Student: The target is regulator of G-protein signalling 3 isoform 1: SMRYRQITIPRGKDGFGFTICCDSPVRVQAVDSGGPAERAGLQQLDTVLQLNERPVEHWKCVELAHEIRSCPSEIILLVWRMVPQVKPGPD

The starting nanobody, numbered sequentially along its chain, is: QVQLQESGGGLVQPGGSLRLSCAASGFTISDFAPGWFRQAPGKEREFVAASSSNGGSTNYADSVKGRFTISTDNAKNTVYLQMNSLNSGDTAVYYCAAALSFSMRISGEEYYNYWGQGTQVTVSS

This is the structural model for those sequences.
């Protein structure tokens, strides 16, 4: 199933700790192990829908990157995530 | 339309120098974190050098540290790898790559969105 999730990522000394790819909408390509994005709950393959409460699903990836880089302390992402449906088995 | 194209490879003597170029087209390289990788025959592709997108940090494989320098000319939309003091262990196909990253962790292949076709560097006596 698909789930929306709001994720607040503080800027660490090595940045926010993730990489995006230029899908439409933009998708998370990689998340640094032990970095701020991972600790905040961002996951690989998340689709980025909002940045700081602004809709960005139609933005070009470099425009999104410029806005993320301009944020000095934190970013708030709304992401769309495919969550595999887990069916409980009989015990 | 989005492309990275390497050039500057060739045959060089041990101890010599080469500068590889990587021209970006279809996008502005300064928006990305550039990197260089290489692959010798029969080996896995390995990390060589990377720079952060803001230019504030560089990272090098131990085997090339002190001998290789990554740089960018934004006016030419081009990334360079200056290779000095070359030895036979540097013989490989060199690949340019670019990542749209907010991370200083840029040595893994999985971080890079765009890749060039490669240019051959051969160091022979």
């Amino acid at each position: 199933s698909m789930r929306y999730r709001q994720i607040t990522i503080p800027r660490g000394k090595d940045g926010f700790g993730f990489t995006i790819c230029c899908d439409s909408p933009v998708r998370v390509q990689a998340v640094d192990s032990g970095g701020p994005a991972e600790r905040a709950g961002l996951q690989q393959l998340d689709t980025v829908l909002q940045l700081n409460e602004r809709p960005v699903e139609h933005w070009k990836c470099v425009e999104l990157a410029h806005e993320i880089r301009s944020c000095p302390s934190e970013i708030i992402l709304l992401v769309w995530r495919m969550v595999p449906q887990v069916k409980p088995g009989p015990d | 339309q989005v492309q990275l194209q390497e050039s500057g490879g060739g045959l060089v003597q041990p101890g010599g120098s080469l500068r590889l170029s990587c021209a970006a087209s279809g996008f502005t390289i300064s928006d990305f974190a550039p990197g260089w990788f290489r692959q010798a025959p029969g080996k896995e592709r390995e990390f060589v050098a990377a720079s952060s997108s803001n230019g504030g940090s560089t990272n090098y494989a131990d085997s090339v540290k002190g001998r290789f320098t990554i740089s960018t000319d934004n006016a030419k939309n081009t990334v360079y790898l200056q290779m000095n003091s070359l030895n036979s262990g540097d013989t490989a196909v060199y690949y340019c790559a670019a990542a749209l990253s907010f991370s200083m962790r840029i040595s893994g292949e999985e971080y890079y969105n765009y890749w060039g076709q490669g240019t051959q560097v051969t160091v022979s006596s």

Tutor: Every structure and outcome here is a computed prediction about the interface, and none is a measurement.

Student: What do the nanobody swaps D31→N and F102→H do?

Tutor: Predicted affinity falls sharply, and the variant has no reliable pose. D31 in CDR1 hydrogen-bonds to the target's H66 and R69, while F102 in CDR3 nestles among the target's F16, F18, I20, A65, I68 and R69. Polar histidine probably suits that largely greasy pocket poorly, but either swap could be responsible.

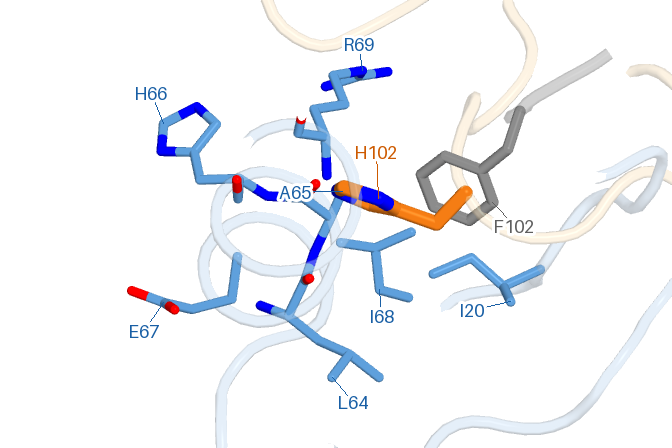
F102→H is overlaid on the earlier pose near target I20, A65, I68 and R69, with the old side chain gray, the new one orange and the target blue. Only one of the repeated predictions is pictured each time, with dashes for its possible hydrogen bonds; the text follows the consensus of the predictions, so the two can differ.

Student: What about L100→G, in CDR3?

Tutor: Again predicted affinity falls steeply, with no trustworthy pose. L100 pairs its backbone with the target's I20 and rests its side chain against I20, C61 and A65. Glycine removes that hydrophobic bulk and probably loosens the loop.

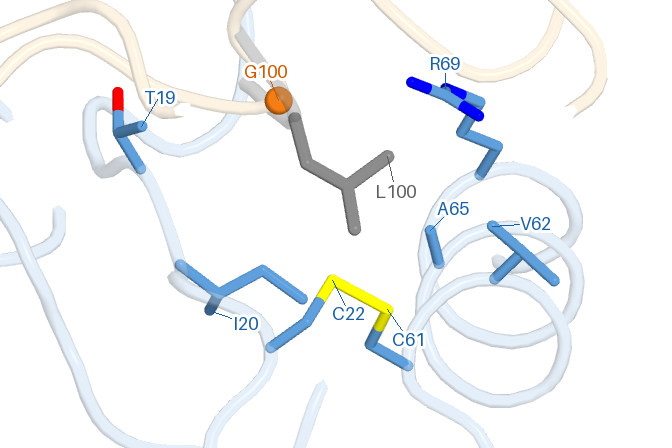
L100→G is overlaid on the earlier pose near target I20, C61 and A65.

Student: And S53→Y with M104→K?

Tutor: Predicted affinity rises, making this the incumbent. In CDR2, serine's hydrogen bond to the target's R69 gives way to a ring lying against that arginine. In CDR3, K104 keeps methionine's backbone bond and contact with the target's D14, and adds a positive charge near that acid. Either change could help.

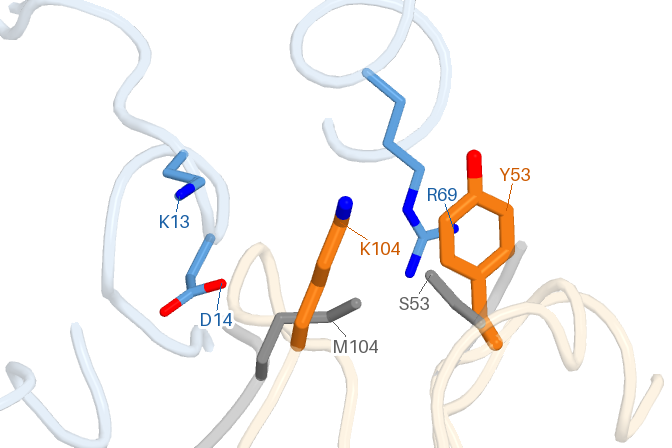
S53→Y and M104→K are shown with target K13, D14 and R69.

Student: How does the incumbent take I106→K and Y114→W?

Tutor: Its predicted affinity falls a long way. These CDR3 residues only graze the target's T19 and C22, respectively. Now K106 forms a salt bridge with the target's D32, and W114 meets its C22 and C61. However, the nanobody's Y111 loses its hold on D32, so the lysine may be displacing a better partner.

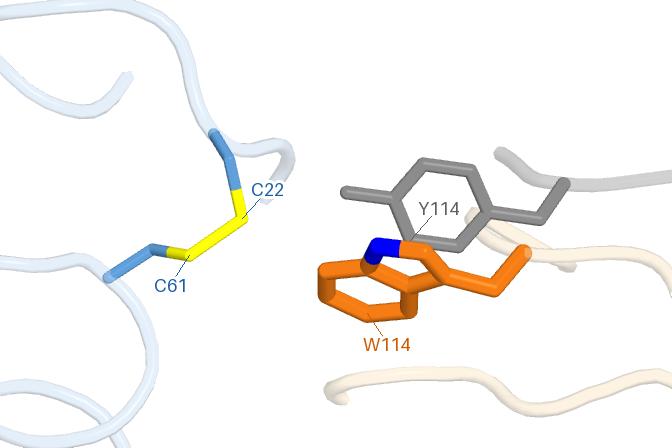
Y114→W is shown with target C22 and C61.

Student: What happens with Y53→K and F102→L?

Tutor: There is a large fall in predicted affinity. K53 puts a positive charge beside the target's R69. L102 keeps the backbone bonds, but its side chain no longer lies against the target's F16 and I20. The nanobody's D31 also loses its bond to H66. Repulsion and an underfilled pocket are both plausible causes.

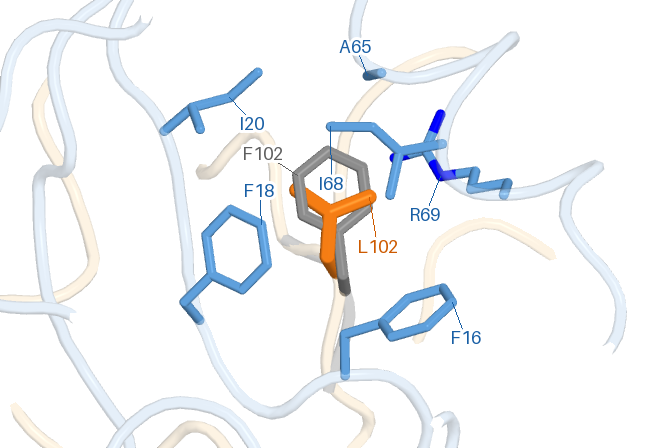
F102→L is shown with target F16, F18, I20, A65, I68 and R69.

Student: And Y53→F alone?

Tutor: Predicted affinity holds about level, and the incumbent stays. Phenylalanine rests against the target's R69 as tyrosine does, suggesting that the hydroxyl is dispensable.

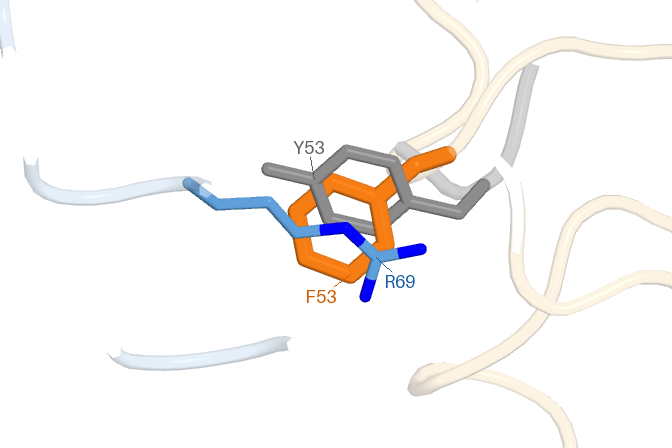
Y53→F is shown with target R69.

Student: What about Y53→N plus L100→V?

Tutor: Predicted affinity falls. N53 still touches the target's R69, though without a ring. The shorter V100 keeps its backbone bond and contact with the target's I20, but cannot reach C61 and A65 on the helix. Both swaps shrink a side chain, and either may be costly.

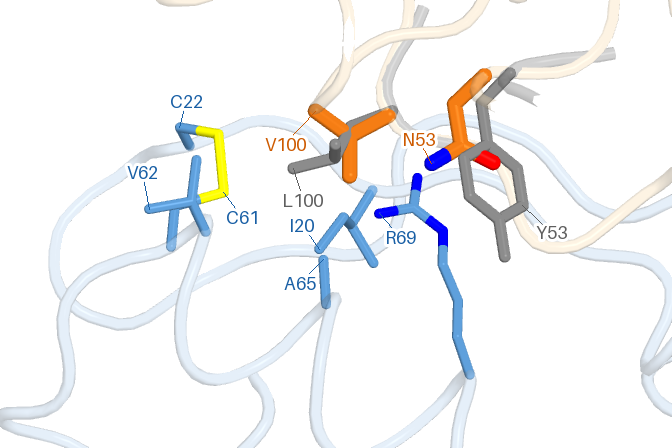
Y53→N and L100→V are shown with target I20, C61, A65 and R69.

Student: Then Y53→R with L100→F?

Tutor: That pair makes predicted affinity fall sharply. R53 sets like charge against the target's R69. F100 retains leucine's contacts and adds the target's C22 and V62, while the nanobody's D31 loses touch with V62. The ring may crowd the site, or repulsion may outweigh its extra contacts.

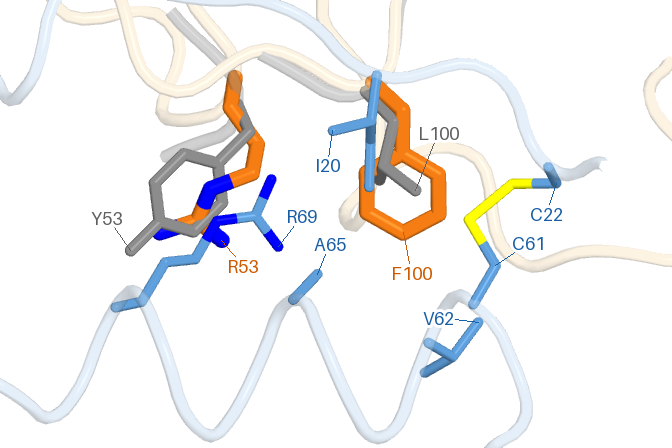
Y53→R and L100→F are shown with target I20, C22, C61, V62, A65 and R69.

Student: What does F102→Y do?

Tutor: Predicted affinity falls drastically, and no dependable pose emerges. The only addition is a hydroxyl, so the target's pocket around F18, I20 and I68 probably lacks either room or a hydrogen-bond partner for it.

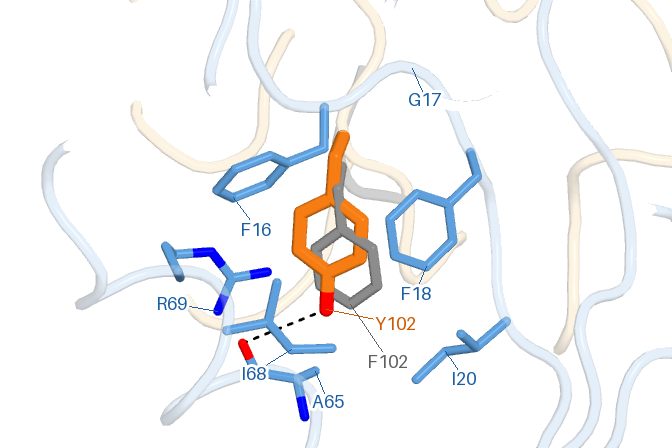
F102→Y is shown with target F16, F18, I20, A65, I68 and R69.

Student: How about S103→W and Y114→G?

Tutor: The variant's predicted affinity falls. In CDR3, W103 keeps a hydrogen bond to the target's D32 and spreads across its D14, G15, G17, G35 and P36. G114 gives up tyrosine's light touch on the target's C22. The contacts alone don't explain the loss, though glycine could make the loop too flexible.

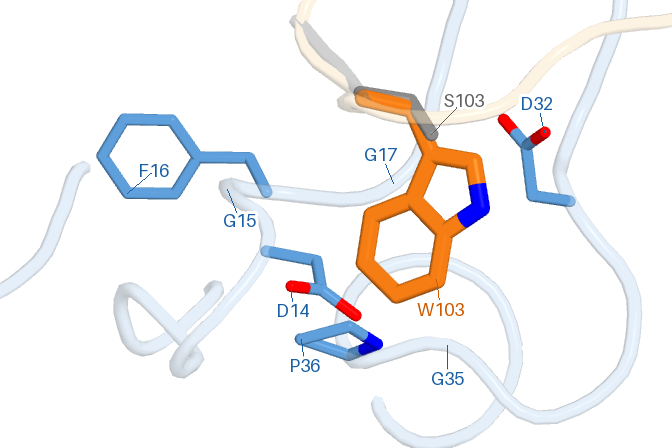
S103→W is shown with target D14, G15, G17, D32, G35 and P36.

Student: And S101→A, in the same loop?

Tutor: Predicted affinity is essentially unchanged, so the incumbent stands. Alanine loses hydrogen bonds to the target's T19 and R69 but still sits against T19, which the nanobody's Y111 now meets too. Those bonds seem to contribute little overall.

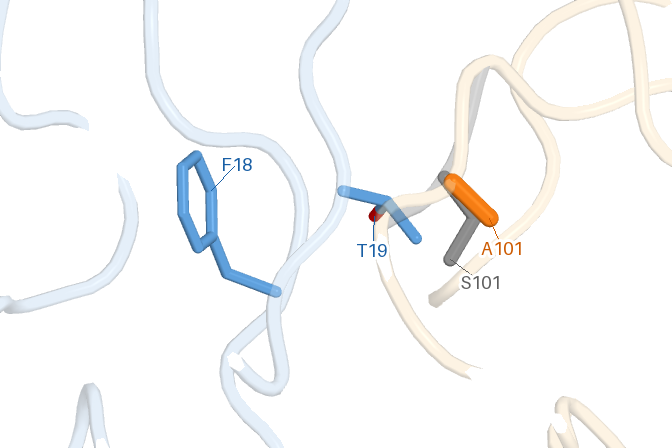
S101→A is shown with target F18 and T19.

Student: What about F32→I, in CDR1?

Tutor: Predicted affinity falls heavily. The nanobody's F32 only brushes the target's V62, and isoleucine makes no lasting contact. But L100 also loses contact with the target's A65, so the ring may work indirectly by bracing CDR3.

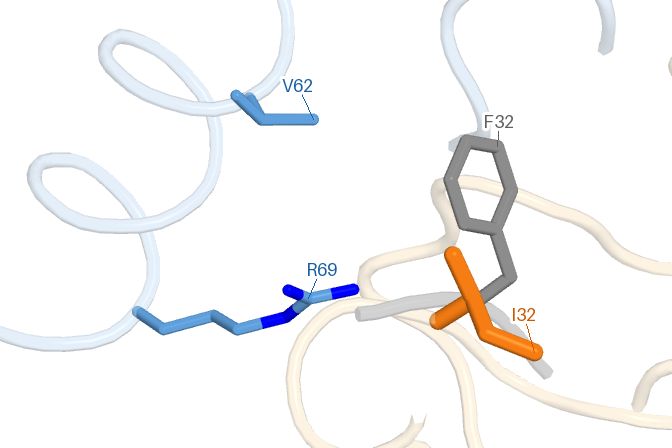
F32→I is shown with target V62 and R69.

Student: Suppose S101→A comes with S103→T?

Tutor: Predicted affinity rises, and both swaps enter the incumbent. T103 preserves serine's hydrogen bond to the target's D32 while fitting against G17, F18 and D32. A101 touches the target only lightly, and the nanobody's Y111 gains a backbone bond to the target's T19. Since S101→A alone is neutral, threonine's extra methyl probably matters, though it may need the alanine.

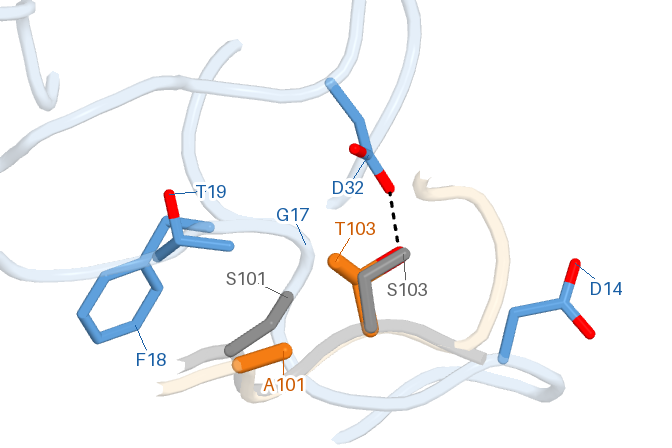
S101→A and S103→T are shown with target G17, F18, T19 and D32.

Student: What comes of A99→Q and N113→H, both in CDR3?

Tutor: A steep fall in predicted affinity. Q99, like alanine, only skims the target's T19. H113 keeps asparagine's contact with the target's C21 and adds a hydrogen bond to Q29, while the nanobody's T103 slips off the target's F18. A larger side chain may distort the loop, but the contacts don't settle which.

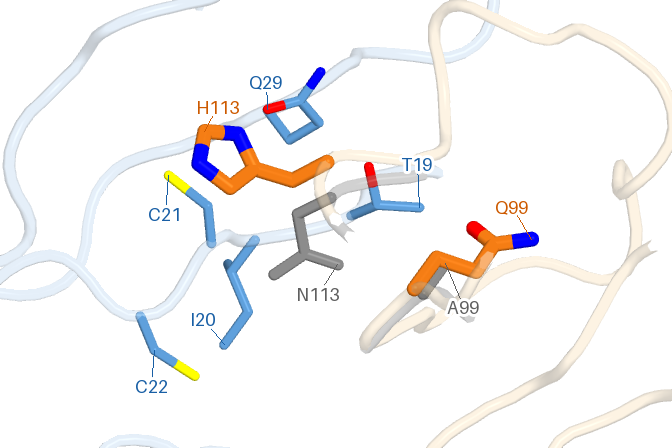
A99→Q and N113→H are shown with target T19, C21 and Q29.

Student: And N113→M?

Tutor: Predicted affinity rises, giving a new incumbent. Asparagine lies against the target's C21, whereas methionine covers both C21 and C22. A flexible, nonpolar side chain seems well matched to those cysteines.

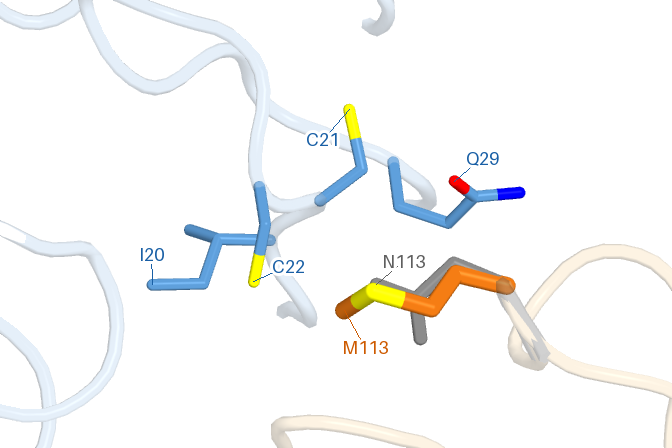
N113→M is shown with target I20, C21, C22 and Q29.

Student: How do R105→Y and E110→I fare in CDR3?

Tutor: Predicted affinity falls markedly, by a wide margin. R105 forms a salt bridge with the target's D32, bonds to the backbone of S33 and leans on D14. Tyrosine keeps only a faint touch on D14. I110 loses glutamate's backbone bond to the target's Q29, and the nanobody's T103 and Y111 lose contacts too. A polar network appears to unravel, though the swaps' shares are unknown.

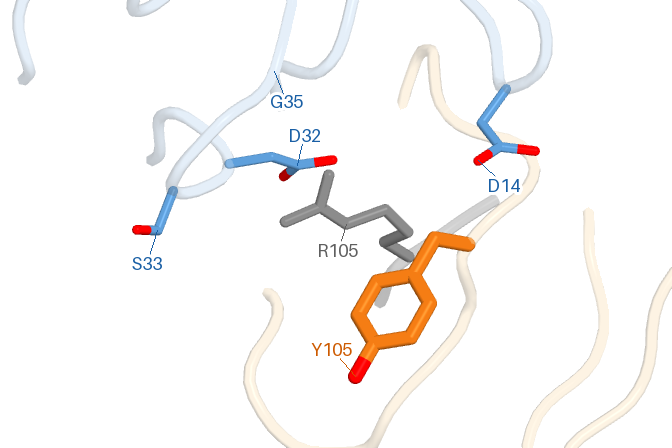
R105→Y is shown with target D14, D32, S33 and G35.

Student: What about E110→N with Y114→D?

Tutor: Predicted affinity falls. N110 keeps the backbone bond to the target's Q29, but D114 loses tyrosine's slight contact with the target's C22. The nanobody's R105 also loses its salt bridge to D32, so either swap may be shifting the loop.

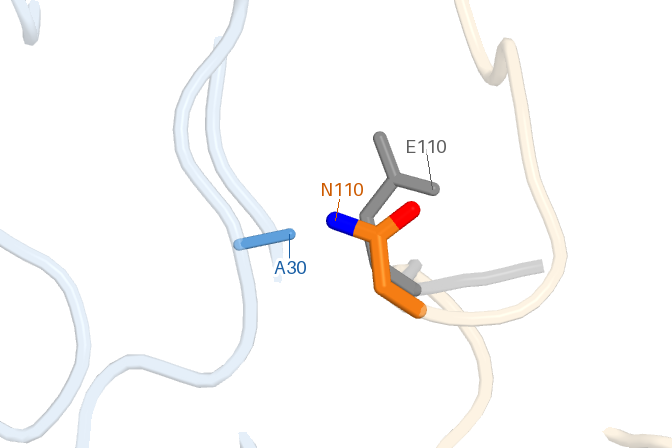
E110→N is shown with target A30.

Student: Which design comes out best overall?

Tutor: The incumbent carrying S53→Y, S101→A, S103→T, M104→K and N113→M. Its predicted affinity is far above the starting design's, and its interface is modelled with confidence.

Its sequence is: QVQLQESGGGLVQPGGSLRLSCAASGFTISDFAPGWFRQAPGKEREFVAASSYNGGSTNYADSVKGRFTISTDNAKNTVYLQMNSLNSGDTAVYYCAAALAFTKRISGEEYYMYWGQGTQVTVSS

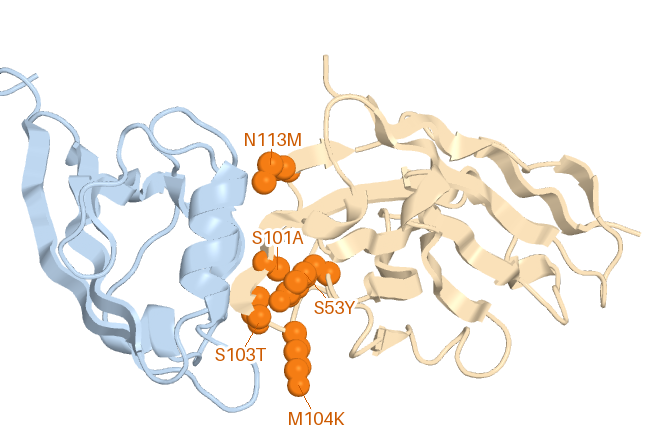
The final complex shows the target in pale blue and the nanobody in pale orange, with changed side chains as orange spheres.

Student: So what does this target want from a binder?

Tutor: The predictions favor a CDR3 whose backbone pairs with the target's D14, F16 to F18 and I20, anchored by two hydrophobic side chains. Phenylalanine at nanobody position 102 fills the pocket between strand and helix, and leucine at 100 spans the target's I20, C61 and A65.

Around that core, they favor an aromatic ring at 53 against the target's R69, a small residue at 101, and methionine at 113 over the target's cysteines. The nanobody's T103, R105 and Y111 supply polar partners for the target's D32, while K104 sits by D14. In CDR1, the best design keeps D31 bonded to the target's helix, along with F32, which may support CDR3.

The predictions disfavor a hydroxyl on the 102 ring, stripping the side chain from 100, and swapping F32 for isoleucine. Less certainly, because those swaps come in pairs, they disfavor positive charge beside the target's R69 and changes that disturb the network around its D32, even when new contacts appear elsewhere.